Mutations in a minibinder against a 4-vinyl reductase 4VR domain

The target was a 4-vinyl reductase 4VR domain-containing protein from Methanomicrobiales.

Target sequence: MEEKLKKINPKTICDMAFAFYSQMGWFNIVKEEWDEKTKTKTITLSHTVESESFGNTGKNVCYCTAGLLAGIIEGSFGIRVQGREIKCRSKGDEHCVFTITNKPE

Starting binder sequence: MLKFKFTKKSFKPFEDVSDKELKEFQRILEELEDAIEKTPGNTEAFSEKVKKLFEKNRGFYQSLALKVLANQ

Predicted starting complex, target first:
């Protein structure tokens, strides 16, 4: 019975949401990585609406993108995470890079 | 303050998305813009609003995912 039903696992729904925002021009995903030792997901974006809009500011600016990625992951997987931008095109980095980590209690 | 205009639609994996579905997505983007305005500079507060918005609209995303899988 279960094999006859198409089940949408959390990763597929998460990827679908990311694809939507990418197609709308919010960002382009270069790669996603998982580090089991640190329990950290790293998402590398080629651009973001914030970095393109603000330009070179000398600081990380993609606070909405960090929140969007984390919030979608939380909603997709039912886990508590936080997102942080660790590299930013607005600071001169080649790409905007985000970490997704478990949210402390 | 960030403002998004999502008037251009190129949904390659979603080429058969109906006008009704695009209208629903536009409504979701408007709620995201409102959340951005209410949480200036606050990633965690925005993330919480994004999570709740995603949970509210999970069925919409599931429906679209099923369309993509059916085309495989």

Every structure and every verdict on binding here came from computation, not experiment.

Candidate 1 carried Phe11→Asn and Phe46→Arg. Binder Phe11 had rested on target Gln23, and Phe46, in the binder's third helix, on target Cys64, Gly67 and Leu68. Predicted recognition of the target was poorer than in the parent sequence (the best design so far, here the starting one). The binder shifted, Asn11 found no steady partner, and Arg46 lay against target Tyr63 instead. Losing aromatic packing at either site could explain this.

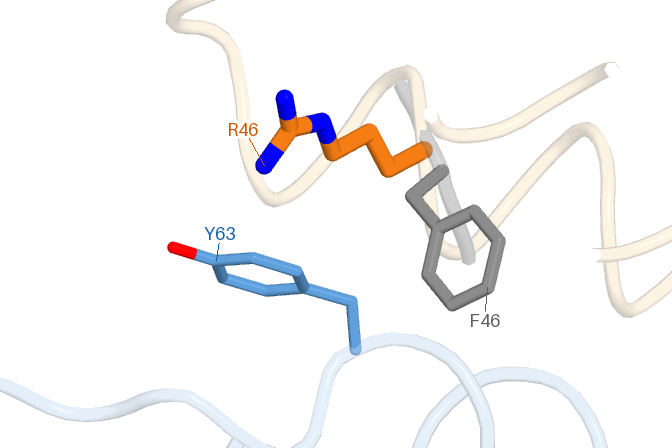
Phe46→Arg near target Tyr63, with the old binder laid onto the new pose, the old side chain gray, the new one orange and target residues blue. Only one of the repeated predictions is pictured each time, with dashes for its possible hydrogen bonds; a bond that most other predictions lack is treated as absent in the text.

Candidate 2 carried Lys8→Phe and Arg58→Ser. Binder Lys8 had no steady target contact, while Arg58 hydrogen-bonded to the backbone of target Gly75 and Ser76. With these mutations, binding would probably be compromised. Neither new residue engaged the target, and serine was presumably too short to reach the backbone at that helix end.

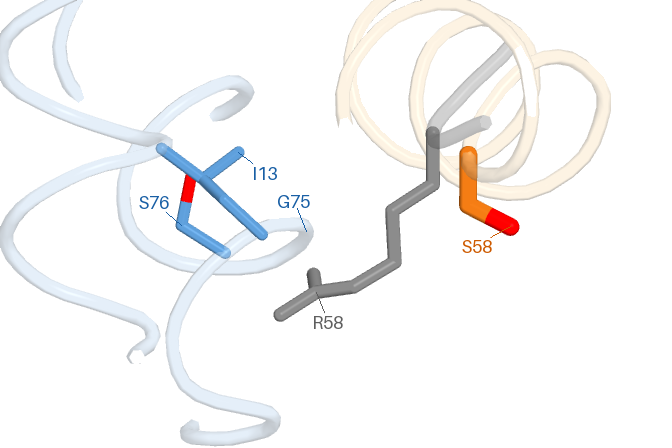
Arg58→Ser near target Ile13, Gly75 and Ser76.

Candidate 3 carried Phe11→Lys and Leu32→Phe. Binder Phe11 had touched target Gln23, and Leu32, in the second helix, target Tyr21 and Leu68. Predicted binding trailed that of the parent sequence. Phe32 kept the same partners, but Lys11 had none. The lost ring at 11 was a plausible cause, though extra bulk at 32 may have contributed.

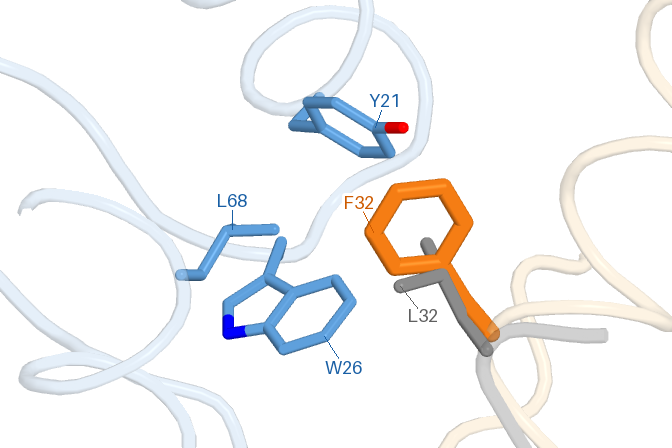
Leu32→Phe near target Tyr21, Trp26 and Leu68.

Candidate 4 carried Val50→Asp, Glu55→Ser and Ala70→Leu, all in the third helix. Binder Val50 had packed against target Leu68 and Gly71, Glu55 had grazed target Gly75, and Ala70 had no steady contact. The binding outlook was likely strongly negative. No reliable complex emerged. The chief suspect was Asp50, since burying a charge against nonpolar surface is costly.

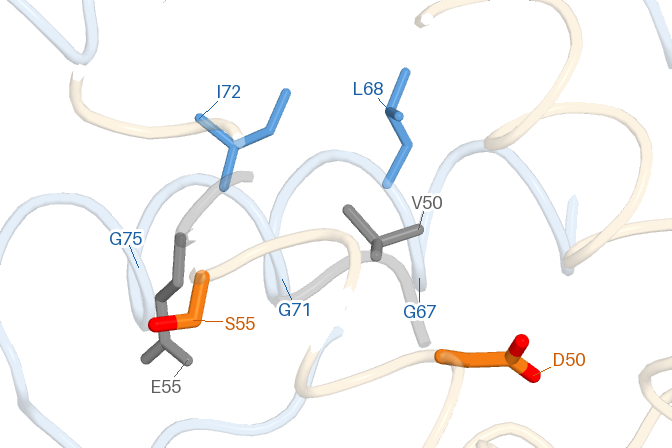
Val50→Asp and Glu55→Ser, laid onto the earlier design's pose, near target Leu68, Gly71 and Gly75.

Candidate 5 carried Tyr61→Lys and Ala65→Gly. Binder Tyr61 had covered target Ala17 and hydrogen-bonded to target Tyr21, while Ala65 touched target Ile8. In this variant, predicted recognition was far poorer than in the parent sequence. Its placement on the target was uncertain. Lysine probably suited the hydrophobic site badly, and glycine may have loosened the binder's helix.

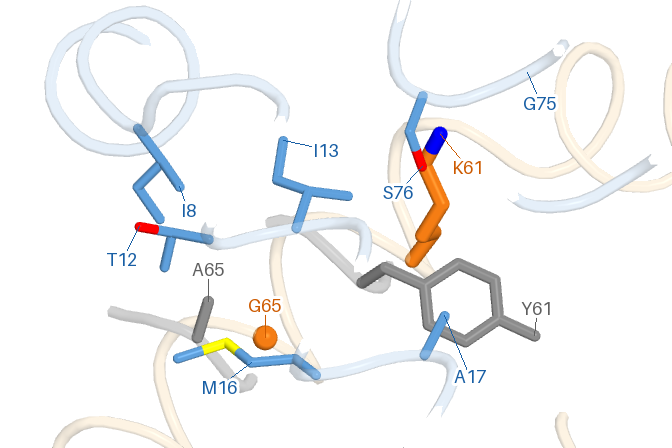
Tyr61→Lys and Ala65→Gly near target Ile8, Ile13, Met16 and Ala17.

Candidate 6 carried only Phe25→Met, where the second helix had leaned on target Phe20. With this mutation, binding would probably be improved. Met25 kept that contact, binder Ile28 joined it, and binder Phe4 reached target Glu50 and Cys64. Flexible methionine may have let the helix settle around the target's ring. This became the parent sequence.

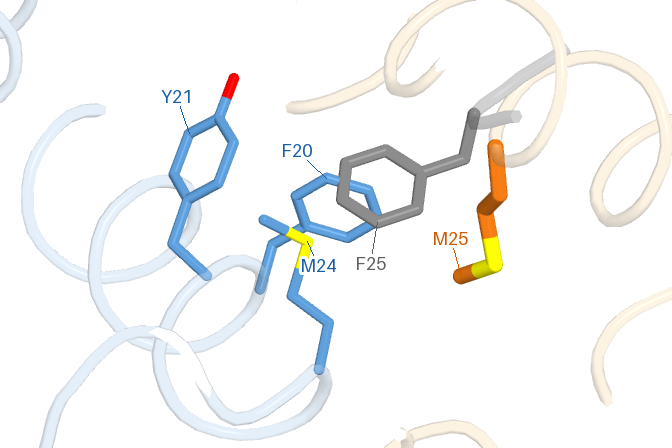
Phe25→Met near target Phe20, Tyr21 and Met24.

Candidate 7 carried Ser47→Lys and Tyr61→Phe. Binder Ser47 had hydrogen-bonded to the backbone of target Gly67 and Gly71. Tyr61 had packed against target Ala17 and Phe20 and hydrogen-bonded to target Tyr21. Predicted binding surpassed that of the parent sequence. Lys47 stretched across target Gly67 and Ala70, forming a salt bridge with Glu74 and a hydrogen bond to the Val81 backbone, despite the nearby positive Arg80 and Lys103. Binder Lys51 also paired with target Glu74. Phe61 retained its packing, so the hydroxyl seemed dispensable. The new polar contacts plausibly helped, and both mutations were carried forward.

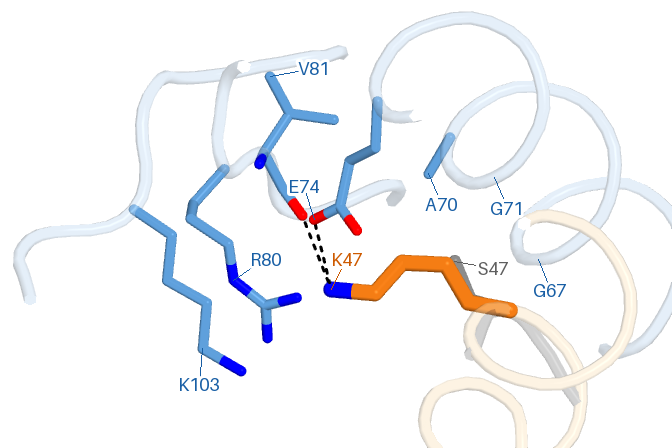
Ser47→Lys near target Gly67, Ala70, Glu74, Arg80, Val81 and Lys103.

Candidate 8 carried Lys47→Phe and Val68→Tyr. Binder Lys47 had engaged target Glu74 and Val81, and Val68 had touched target Met16. The binding outlook was likely very unfavorable. No dependable arrangement was found. Phenylalanine could supply neither of lysine's polar bonds, and tyrosine may have crowded target Met16.

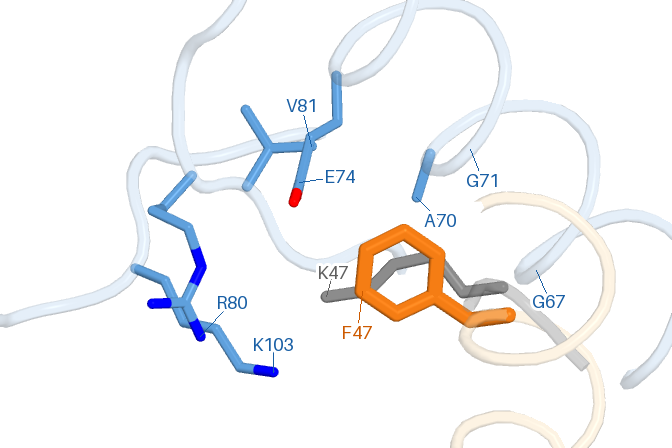
Lys47→Phe near target Ala70, Glu74 and Val81.

Candidate 9 carried Leu29→Ile and Leu32→Ile. Binder Leu29 had met target Phe20 and Met24, and Leu32 target Tyr21 and Trp26. Predicted recognition was improved over the parent sequence. Ile29 touched only Met24, while Ile32 kept its partners and added target Leu68. Since hydrophobicity hardly changed, side-chain shape probably made the difference. Both were kept.

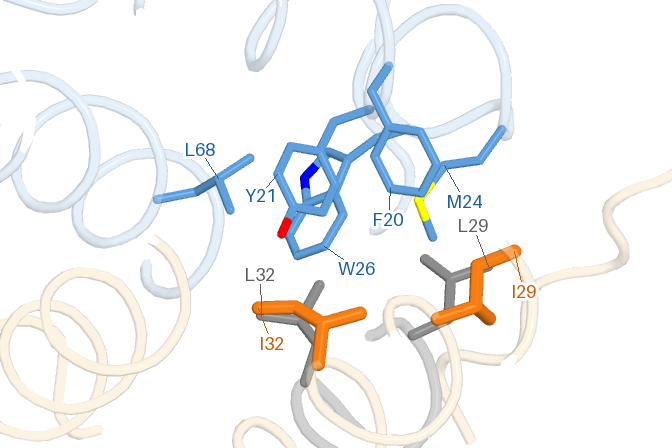
Leu29→Ile and Leu32→Ile near target Phe20, Tyr21, Met24, Trp26 and Leu68.

Candidate 10 carried Lys51→Arg. Binder Lys51 had lain against target Gly71 and formed a salt bridge with target Glu74. With this mutation, binding would probably be essentially untouched. Arginine reproduced both interactions, suggesting that either long, positive side chain served. Lysine stayed.

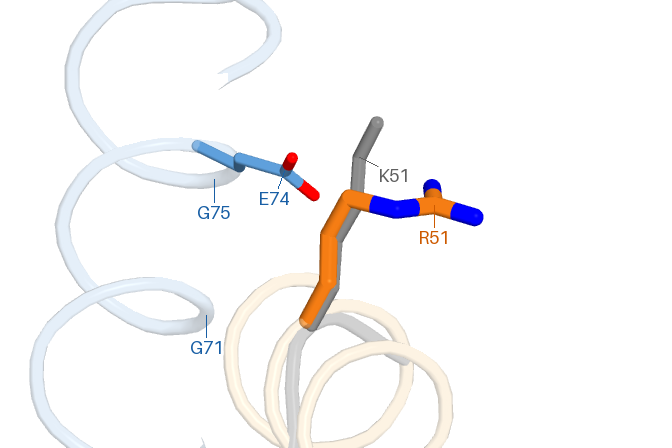
Lys51→Arg near target Gly71, Glu74 and Gly75.

Candidate 11 carried Phe61→Trp. Binder Phe61 had covered target Met16, Ala17 and Phe20. Predicted binding resembled that of the parent sequence. Trp61 traded Met16 for target Tyr21, and some packing elsewhere along the third helix lapsed. The site apparently accepted a larger ring without rewarding it, and phenylalanine stayed.

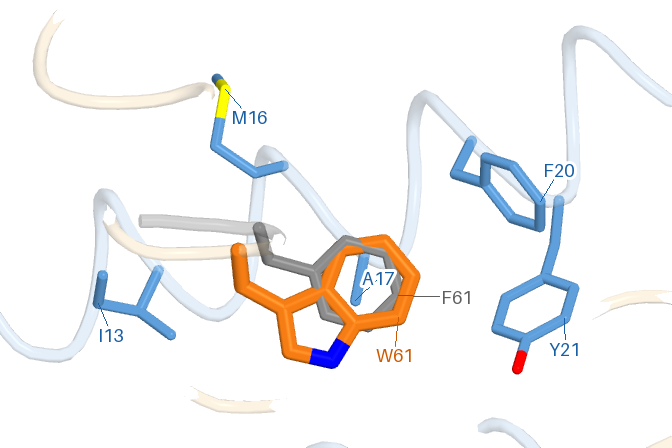
Phe61→Trp near target Met16, Ala17, Phe20 and Tyr21.

Candidate 12 carried Phe6→Tyr, Pro13→Tyr and Leu66→Ile. Phe6, in the binder's opening loop, had touched target Gln23 and Met24. Pro13, in the first helix, had no steady partner, and Leu66 met target Ile8. The binding outlook was likely positive. Tyr13 packed against target Met16, Ala19 and Gln23, and its backbone hydrogen-bonded to Gln23. Tyr6 retained Met24, and Ile66 added target Leu5. The new surface covered by Tyr13 offered the likeliest explanation, though it was not tested alone. All three were adopted.

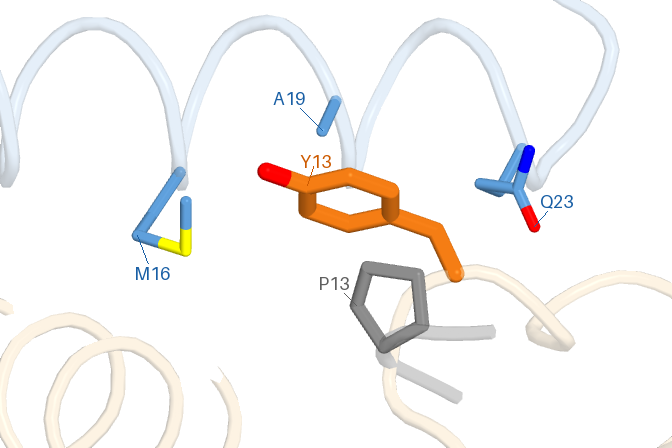
Pro13→Tyr near target Met16, Ala19 and Gln23.

Candidate 13 carried only Phe46→Met. Binder Phe46 had sat against target Trp26, Cys64, Gly67 and Leu68. Predicted recognition was poorer than in the parent sequence. Met46 held Cys64 and Gly67 but lost Trp26 and Leu68. Together with the earlier arginine variant, this suggested that the site needed a broad ring and that hydrophobicity alone was insufficient.

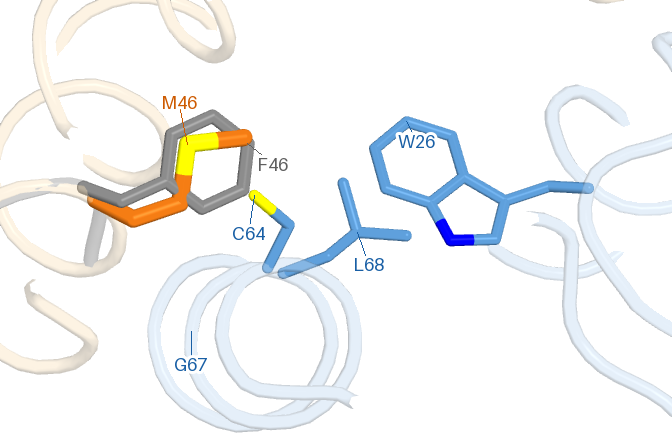
Phe46→Met near target Trp26, Cys64, Gly67 and Leu68.

Candidate 14 carried Lys49→Ile, at a third-helix position without steady target contact. With this mutation, binding would probably be much the same. Ile49 also stayed clear of the target, so its hydrophobic surface presumably had nothing to bury against there. The mutation was not kept.

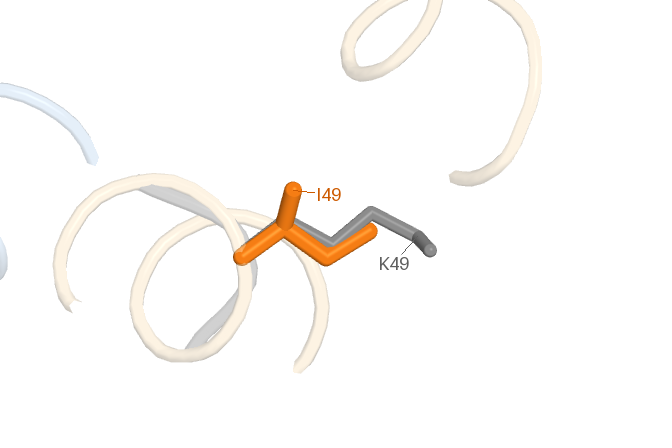
Lys49→Ile, with no target residue close enough to draw.

Candidate 15 carried Lys3→Gln, Lys47→Leu and Glu48→Asp. Binder Lys3 had brushed target Val49, Lys47 had bonded to target Glu74 and Val81, and Glu48 had sat near the like-charged Glu74. Predicted binding trailed far behind that of the parent sequence. The complex could not be modelled with confidence. As in candidate 8, a hydrophobic residue had replaced Lys47, making that mutation the leading suspect.

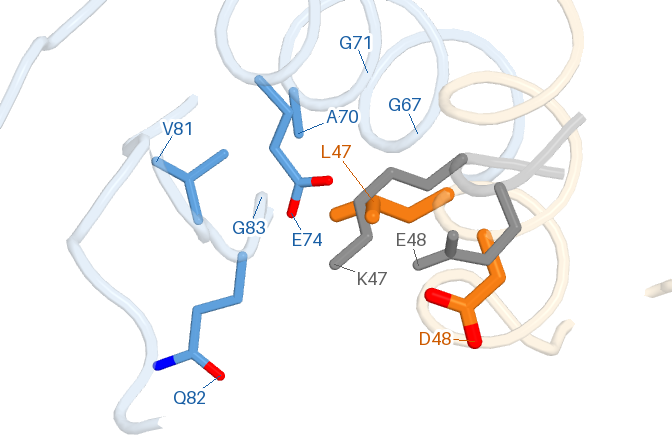
Lys47→Leu and Glu48→Asp near target Ala70, Glu74 and Val81.

Candidate 16 carried Phe11→His, Lys47→Phe and Val50→Phe. Binder Phe11 had packed against target Phe20, Gln23 and Met24, Lys47 had bonded to target Glu74 and Val81, and Val50 had touched target Leu68 and Gly71. The binding outlook was likely strongly negative. His11 exchanged its packing for target Ala19 and a backbone hydrogen bond to Gln23. Phe47 lay on the target helix without polar bonds. Phe50 added target Tyr21 and Ile72, but binder Ile32 lost target Leu68, perhaps through crowding. Any of the three could have been responsible.

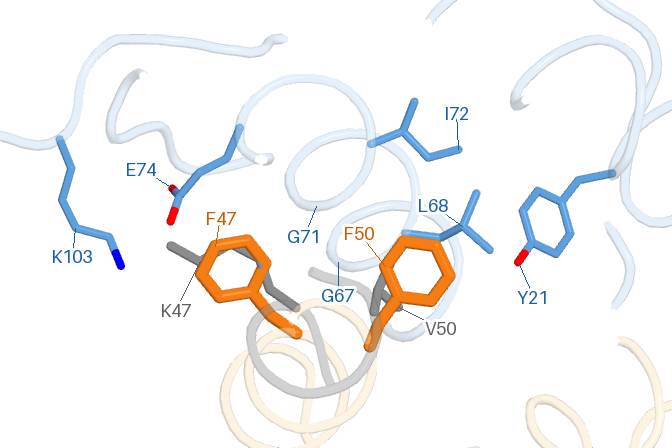
Lys47→Phe and Val50→Phe near target Tyr21, Leu68, Gly71, Ile72 and Glu74.

Candidate 17 carried Ser10→Asp, Lys12→Ser and Val50→Ala. Binder Ser10 had grazed target Gln23, the Lys12 backbone had hydrogen-bonded to it, and Val50 had met target Leu68 and Gly71. Predicted recognition was improved over the parent sequence. Asp10 and Ser12 behaved like their predecessors, and Ala50 touched only Leu68. Binder Leu2, Tyr6 and Ile32 made new contacts with target Met24. A smaller residue at 50 may have eased the fit, but the contacts did not settle the cause. All three were carried forward.

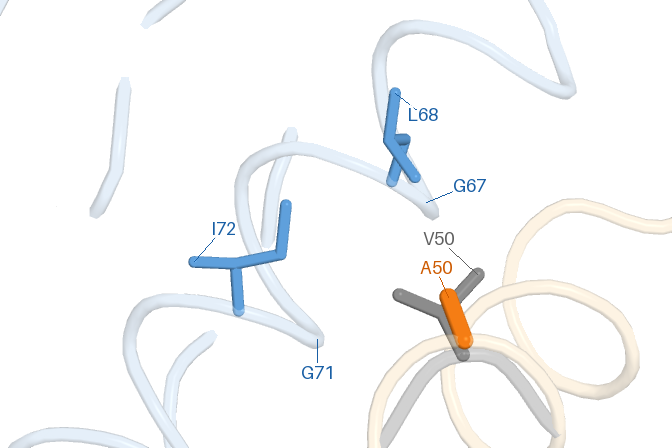
Val50→Ala near target Gly67, Leu68, Gly71 and Ile72.

Candidate 18 carried Leu53→Ala and Ile66→Tyr. Binder Leu53 had only skimmed target Tyr21, and Ile66 had rested on target Ile8. With these mutations, binding would probably be severely compromised. Ala53 lost contact and Tyr66 still met Ile8, but the binder shifted, losing hydrogen bonds from its Tyr6 and Tyr13 to target Met24 and Gln23. The local contacts did not explain so large an effect, though Leu53 may have supported the binder's own fold.

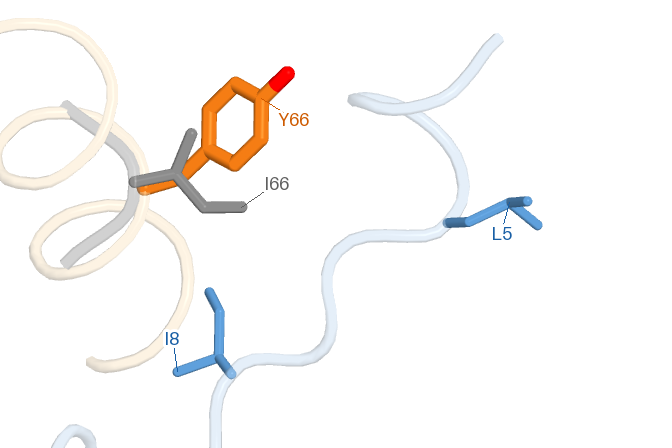
Ile66→Tyr near target Leu5 and Ile8.

Candidate 17 was the best design overall, with a confidently modelled interface and far better predicted binding than the starting sequence.

Final binder sequence: MLKFKYTKKDFSYFEDVSDKELKEMQRIIEEIEDAIEKTPGNTEAFKEKAKKLFEKNRGFFQSLAIKVLANQ

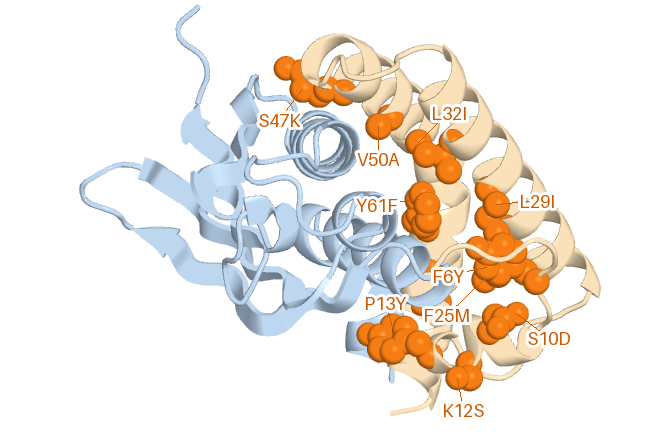
The final complex, with the target pale blue, the binder pale orange and side chains that differ from the start as orange spheres.

The predictions favored a mainly hydrophobic interface with polar bonds at its edge. Over target Met16, Ala19, Phe20, Gln23 and Met24, they favored aromatic rings at binder positions 11, 13 and 14, with methionine at 25 and isoleucine at 29. Target Tyr21, Trp26, Cys64 and Leu68 were best met by binder Ile32 and Phe46, with a small nonpolar residue at 50. Position 61 needed an aromatic ring over target Ala17 and Phe20. Binder Phe54, never mutated, covered target Ile13, Ala17 and Ile72, while Ile66 sat on target Ile8. At the edge, the models favored Lys47 and either lysine or arginine at 51 facing target Glu74, with Arg58 reaching the backbone of target Gly75 and Ser76.

The predictions argued against replacing binder Phe46 with methionine. Less certainly, because these mutations came with others, they disfavored polar residues at 11, hydrophobic ones at 47, aspartate or a ring at 50, serine at 58, and charge at 46 or 61.